Our nanobody covers a mostly helical surface on a four helix bundle protein from Hallella. One stretch of that surface is rich in lysine and arginine, another carries several acidic residues, and hydrophobic side chains lie among them.

Here is the target: MTEYNAILEKSKRFAVRIVKLYRYLDKTKVPRALSDQILRSGTSIGANAAEAHLAPSSTDFYCKLGISLKEAKETEYWLYVLHGADFIDGRSYESINDDCVEILKILTAILKNRPNRTGKG

And here is the starting nanobody: QVQLQESGGGLVQAGGSLTLSCAVSGLISDLYGTGWFRQAPGKEREFVAAINDMSGSGYYTDSVKGRFTISRDNAKNTVFLQMNSLKPEDTAVYYCAAEGAKGGFFFGRPEGMDYWGQGTQVTVSS

Predicted starting complex, target first:
């Protein structure tokens, strides 16, 4: 659960950073379709993680974090595309991609180490 | 609302070592990265090293890789630059800088930094 508190904090900061990236892409005339995709996926990580806090069951909690993981993987893909197409430079890419990878590691660890309980509760 | 105070500059012989410190105060929760730039006489300010607030990873310009190490003490809100194997071409004024909420999306570029320190002189004699 300490990891869950970390993901809440990190995903909020990441979402703000994604909005900053979006403003940059808009100013530099990157195709709107690409910018919109990364804005949606990058901000959805935290939105789904926050919803997990209100989950009525353990199953629903991990389901919501699974959605956050999917959104983080999609965001990593769009960052790769933006960098590969020379829309963002290498240092900027490495920095924000490192943020995304940190989130992926935490979410993967939470989901991989889901408590295995005997008996159905 | 963020203040950056450098210290640790000075004169050192080639091959020597020096540690720069950057004390960060004010609205620290606003920061996304903190790092060091340098400016030699007659040249533009250039990136040296930065630490990513989220991952804690350090990033370095090629000419200092393997010689410089950036680190952070979160309890003291202080960022350090350990400079080893110093060369005369490392002579410059070193500035601490931080990217905050208003900055652009440019990690490690001067135009992306919201806050700057006053600078500390590092002089490496041959």
């Amino acid at each position: 659960m300490t990891e869950y508190n970390a993901i809440l904090e990190k995903s909020k900061r990441f979402a703000v950073r994604i909005v900053k990236l979006y403003r940059y892409l808009d100013k530099t005339k990157v195709p709107r379709a690409l910018s919109d995709q990364i804005l949606r996926s990058g901000t959805s990580i935290g939105a789904n993680a926050a919803e997990a806090h209100l989950a009525p069951s353990s199953t629903d909690f991990y389901c919501k974090l699974g959605i956050s993981l999917k959104e983080a993987k999609e965001t990593e893909y769009w960052l790769y595309v933006l960098h590969g197409a020379d829309f963002i430079d290498g240092r900027s890419y490495e920095s924000i991609n490192d943020d995304c990878v940190e989130i992926l590691k935490i979410l993967t660890a939470i989901l991989k180490n889901r408590p295995n309980r005997t008996g159905k509760g | 609302q963020v203040q950056l105070q450098e210290s640790g500059g000075g004169l050192v012989q080639a091959g020597g070592s020096l540690t720069l410190s950057c004390a960060v105060s004010g609205l620290i929760s606003d920061l996304y990265g903190t790092g060091w730039f340098r400016q030699a006489p007659g040249k533009e300010r250039e990136f040296v090293a930065a630490i990513n607030d989220m991952s804690g990873s350090g990033y370095y310009t090629d000419s200092v890789k393997g010689r410089f190490t950036i680190s952070r003490d979160n309890a003291k809100n202080t960022v350090f630059l350990q400079m080893n194997s110093l060369k005369p071409e490392d002579t410059a004024v070193y500035y601490c800088a931080a990217e905050g909420a208003k900055g652009g999306f440019f990690f490690g570029r001067p135009e992306g930094m919201d806050y700057w320190g006053q600078g500390t002189q590092v002089t490496v004699s041959s």

We number sequentially along each chain, without an antibody scheme. Every structure and change in binding here is computed, not measured in the lab.

At the start, CDR1 lies against target R13 and V16, CDR2 reaches from target K10 across to D99, and CDR3 covers target K20, Y24 and S92. We compare each candidate with the parent, the best design so far.

## Candidate 1

For the Y32S, G103Y variant, we'd expect binding to be far weaker than the parent's. In CDR1, serine removes a ring resting on target R13 and V16. In CDR3, tyrosine adds bulk where glycine grazes target K20. No reliable pose emerges, so either could be responsible. We keep the parent.

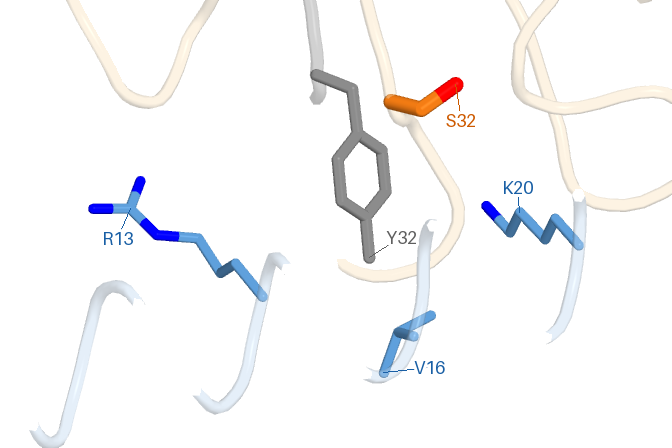
Y32S near target R13, V16 and K20, with the old side chain gray, the new one orange and target residues blue. Only one of the repeated predictions is pictured each time, with dashes for its possible hydrogen bonds; only those that persist from model to model count as bonds in the text.

## Candidate 2

On this prediction, M54I with K102N would make binding stronger. In CDR2, isoleucine keeps methionine's contacts with target K10, F14 and D99 and adds R13 and E102, suggesting that its branched shape fits better. CDR3 position 102 makes no lasting contact either way, though we can't separate the two mutations. This becomes the parent.

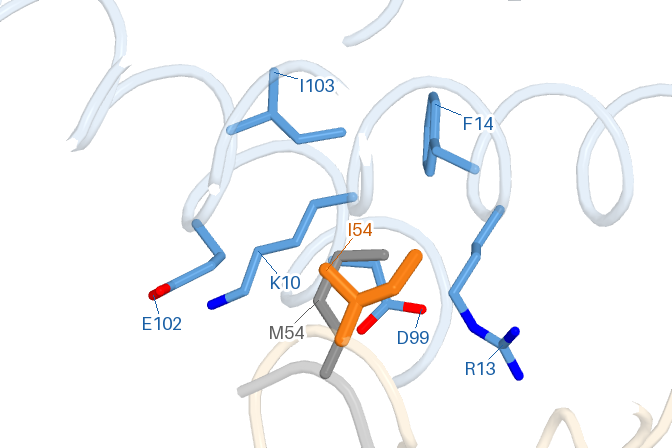
M54I among target K10, R13, F14, D99 and E102.

## Candidate 3

We assess L31I with F106L, and the binder is predicted to outperform the parent. CDR1 position 31 keeps its backbone hydrogen bond to target R13. In CDR3, phenylalanine only brushes target S92, while leucine settles against target Y24. The neighboring binder residues F105 and F107 gain contacts too, so the loop may seat better. Both mutations carry forward.

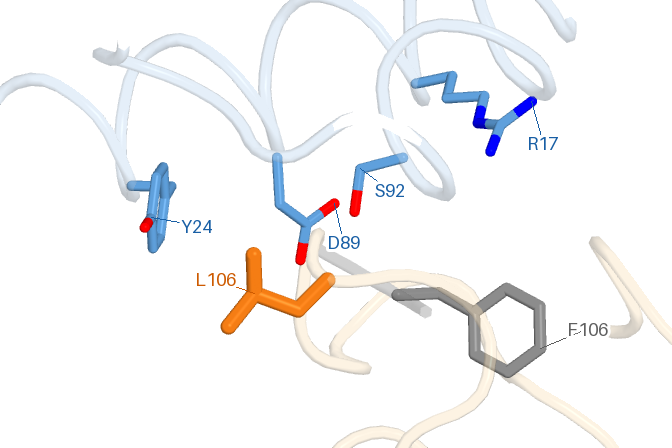
F106L near target Y24 and S92.

## Candidate 4

Relative to the parent, D53N with A101G leaves the modelled association about the same. CDR2 position 53 gives up a salt bridge to target R13, which suggests that bridge is dispensable. CDR3 position 101 only skims the target with either residue. The parent stays.

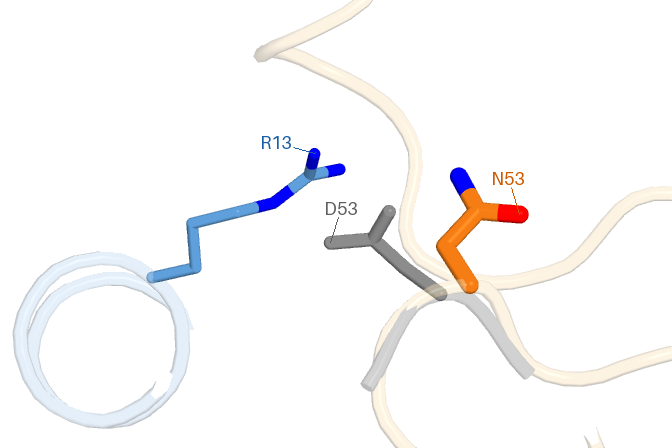
D53N beside target R13.

## Candidate 5

The Y32D, G100L variant may well bind far less tightly than the parent, the prediction says. Aspartate loses the ring's packing on target R13 and V16, and leucine loses the CDR3 glycine's backbone hydrogen bond to target K20. Either loss could matter, and we keep neither mutation.

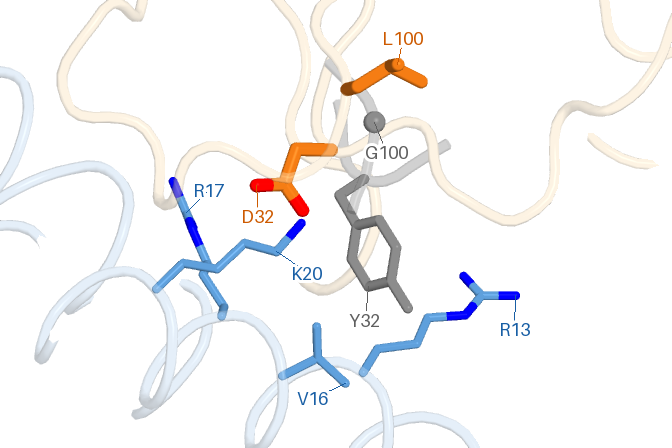
Y32D and G100L near target R13, V16 and K20.

## Candidate 6

If we introduce D53W and A101P, binding is predicted to improve. Tryptophan gives up the salt bridge but still lies against target R13, plausibly because a broad ring suits arginine's flat end. Proline turns a glancing contact into packing on target V16 and a backbone hydrogen bond to target R23. Although binder E99 and R109 also lose salt bridges, this is our new parent.

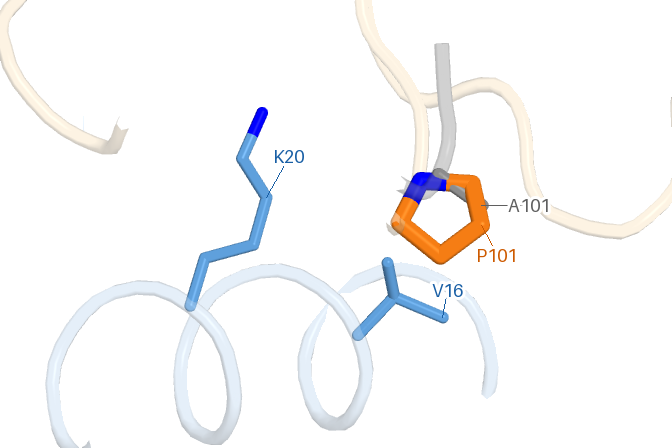
A101P beside target V16 and K20.

## Candidate 7

For the P101I, G112S variant, we'd expect weaker binding than the parent's. Both CDR3 positions let go: isoleucine loses target V16 and R23, and serine loses glycine's backbone hydrogen bond to target K20. The salt bridges from binder E99 and R109 return, apparently without compensating. The parent stands.

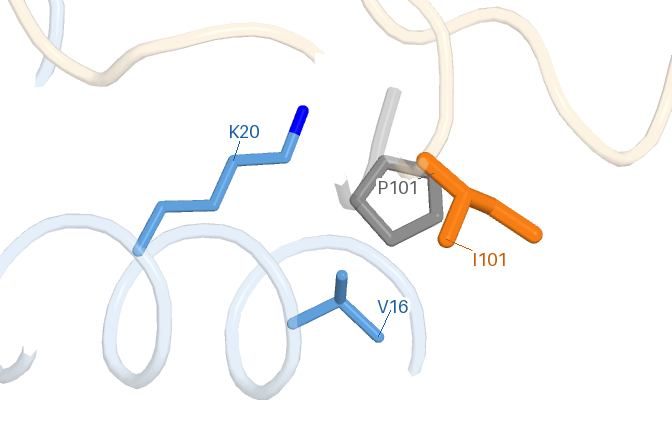
P101I beside target V16 and K20.

## Candidate 8

On this prediction, G103S with F105I would make binding much weaker. In CDR3, F105 spreads across target K20, L21, Y24, I88, S92 and I96. Isoleucine no longer reaches target K20 or I88, perhaps being too small for this largely hydrophobic patch. Binder position 103 still grazes target K20, though losing glycine could strain the loop. We discard the pair.

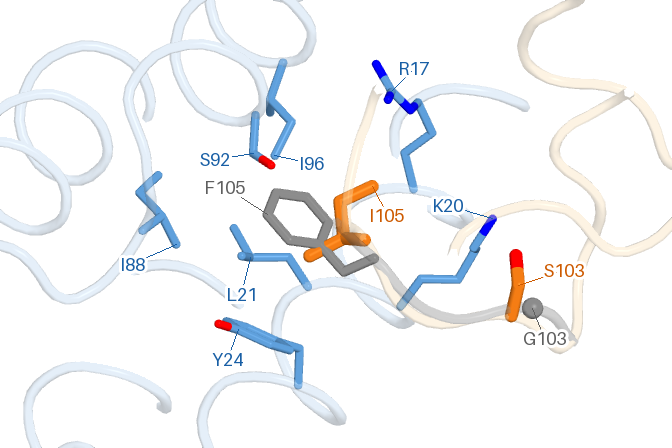
F105I and G103S near target K20, L21, Y24, I88 and I96.

## Candidate 9

We assess Y59D with F105L, and predicted binding falls far below the parent's. Leucine retains target L21 and I96 but loses K20, Y24 and I88. In CDR2, aspartate gains a salt bridge to target R91 but forfeits tyrosine's packing on target E94 and S95 and its hydrogen bond to D98. Either missing ring could explain this, and the parent stays.

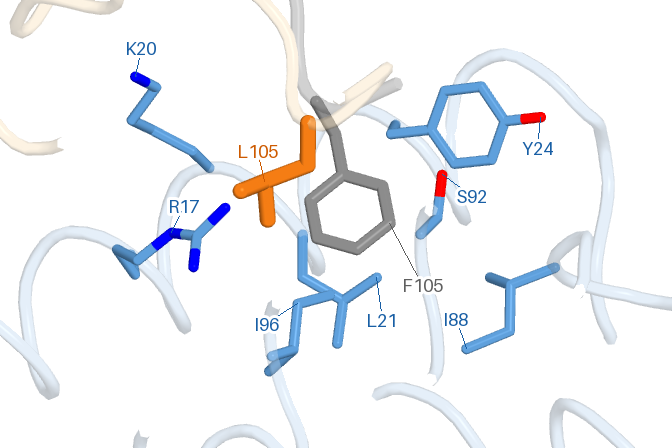
F105L among target L21, Y24, I88 and I96.

## Candidate 10

Relative to the parent, I31T with F107Q weakens the modelled association. Threonine preserves the backbone hydrogen bond to target R13. In CDR3, glutamine still meets target R91 and S95, even hydrogen bonding to the latter, but loses both packing and a backbone bond with target S92. A ring may fill this space better. Neither mutation carries forward.

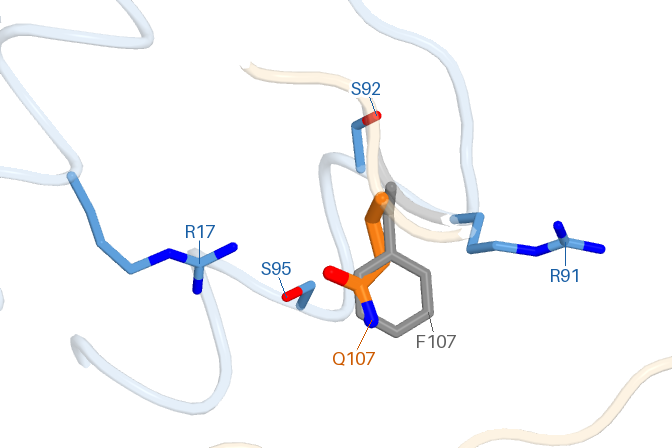
F107Q near target R91, S92 and S95.

## Candidate 11

The I54P, S57V variant may well bind far less tightly than the parent, by this computation. In CDR2, I54 nestles among target residues including F14 and I103, with a backbone hydrogen bond to target K10, while binder S57 hardly reaches target D98. Proline could distort the loop, but without a dependable pose that remains a guess. We keep the parent.

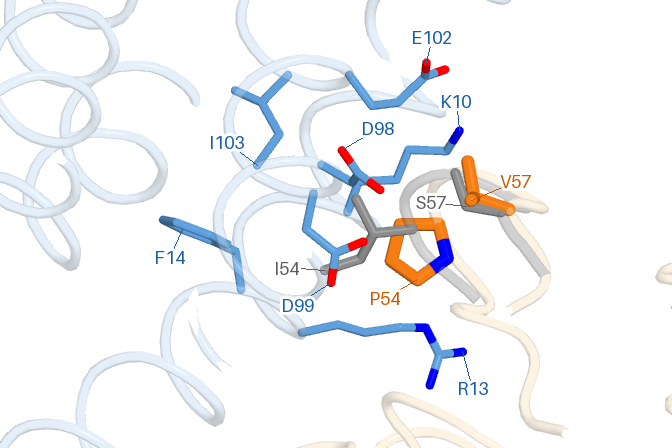
I54P and S57V laid onto the parent's pose, near target K10, F14, D98 and I103.

## Candidate 12

If we introduce I28T and P101A, predicted binding stays about the same. CDR1 position 28 keeps its hydrogen bond to target R13, and alanine keeps the one to target R23 while losing proline's packing on V16. Both bonds use the backbone, which may explain the tolerance. The parent remains.

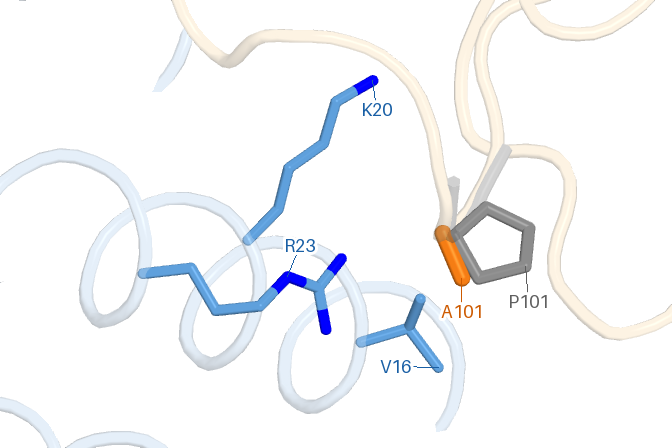
P101A near target V16, K20 and R23.

## Candidate 13

For the P101I, R109G variant, we'd expect far weaker binding than the parent's. Isoleucine again loses proline's hold on target V16 and R23. CDR3 position 109 has no stable contact before or after, so the contacts don't explain why this drop exceeds candidate 7's. We set the pair aside.

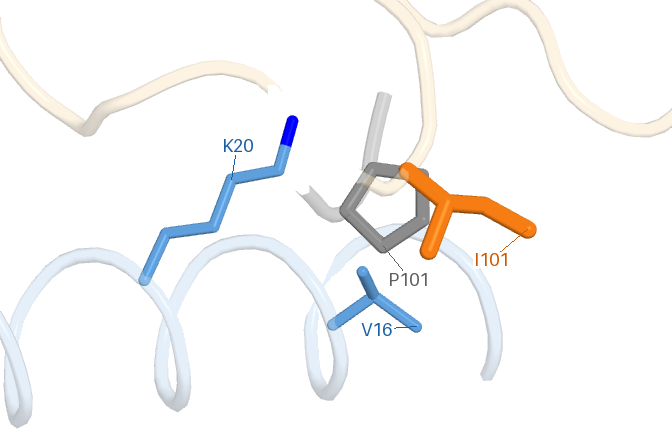
P101I near target V16 and K20.

## Candidate 14

On this prediction, N52E with L106R would make binding much weaker. In CDR2, N52 hydrogen bonds to target S95 and D99. Glutamate keeps a bond to target S95 and gains a salt bridge to R17, but puts negative charge beside target D99, where repulsion is plausible. Arginine, like leucine, rests on target Y24, though it may carry its own cost. The parent stays.

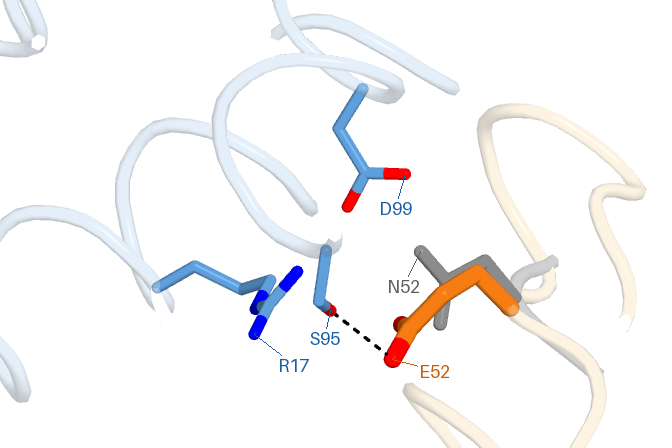
N52E among target R17, S95 and D99.

## Candidate 15

We assess I31T with G103N, and the binder is predicted to underperform the parent by a wide margin. Position 31's backbone bond moves from target R13 to K20, binder Y32 leaves target V16 and R17, and position 103 brushes target K27 instead of K20. Threonine keeps the original bond in candidate 10, so replacing the glycine may contribute to this shift. We keep the parent.

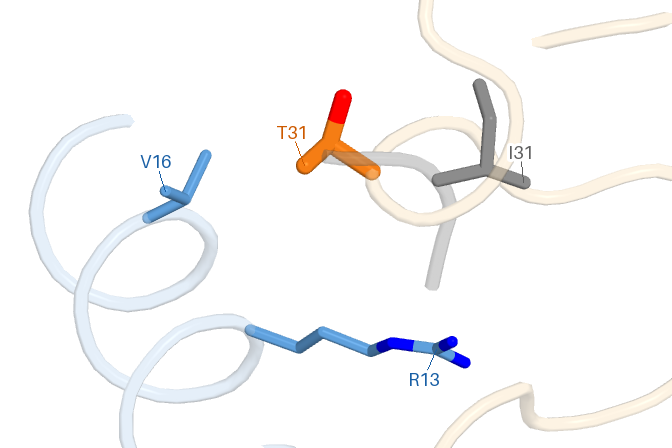
I31T beside target R13 and V16.

## Candidate 16

Relative to the parent, N52G with S55N weakens the predicted association. Glycine has no side chain to replace asparagine's hydrogen bonds to target S95 and D99. Nearby in CDR2, N55 adds packing on target E102 and still bonds to D99, but the backbone bond there disappears. Thinning this polar network probably costs more than the packing returns. The parent stands.

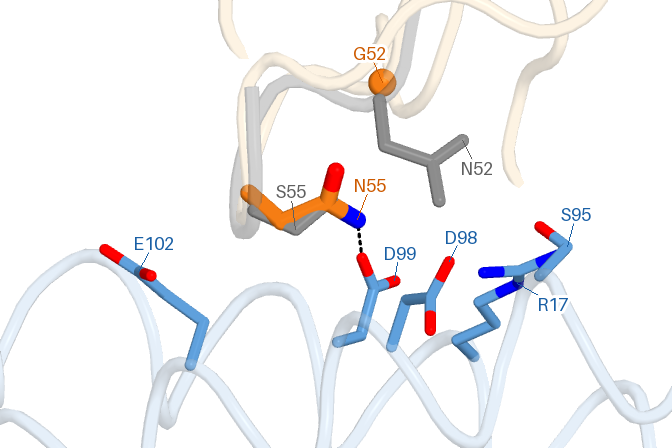
S55N and N52G near target S95, D98, D99 and E102.

## What this target wants

The best design is candidate 6, predicted to bind far better than the start, with a confidently modelled interface. It carries L31I, D53W, M54I, A101P, K102N and F106L.

Here is its sequence: QVQLQESGGGLVQAGGSLTLSCAVSGLISDIYGTGWFRQAPGKEREFVAAINWISGSGYYTDSVKGRFTISRDNAKNTVFLQMNSLKPEDTAVYYCAAEGPNGGFLFGRPEGMDYWGQGTQVTVSS

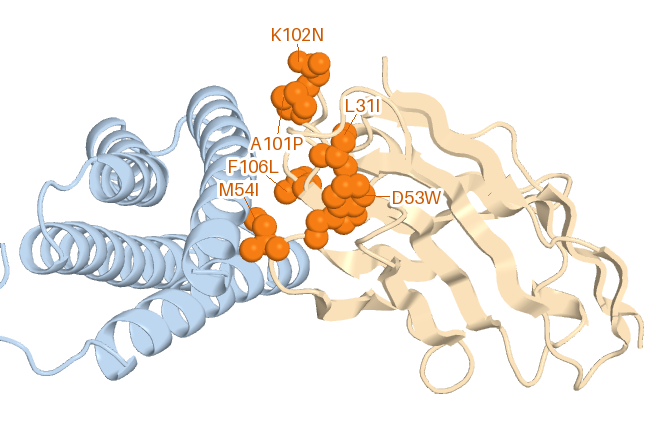
The whole final complex, with the target pale blue, the binder pale orange and side chains that differ from the start as orange spheres.

Because the mutations come in pairs, preferences at single positions are inferences. In CDR3, the predictions favor phenylalanine at 105 over target L21, Y24, I88 and I96, leucine at 106 against target Y24, and another ring at 107 along target S92. They favor a compact proline or alanine at 101, and retaining the glycines at 100, 103 and 112.

In CDR2, they favor neutral, hydrogen-bonding asparagine at 52 beside target D99, tryptophan at 53 on target R13, branched hydrophobic isoleucine at 54 against target F14, and tyrosine at 59. In CDR1, they favor an aromatic Y32 and backbone hydrogen bonds to target R13.

They disfavor removing the rings at binder positions 32, 59, 105 and 107, or placing an acid at 52, proline at 54 or isoleucine at 101. Charged as this surface is, the predictions favor close packing and hydrogen bonds over extra salt bridges.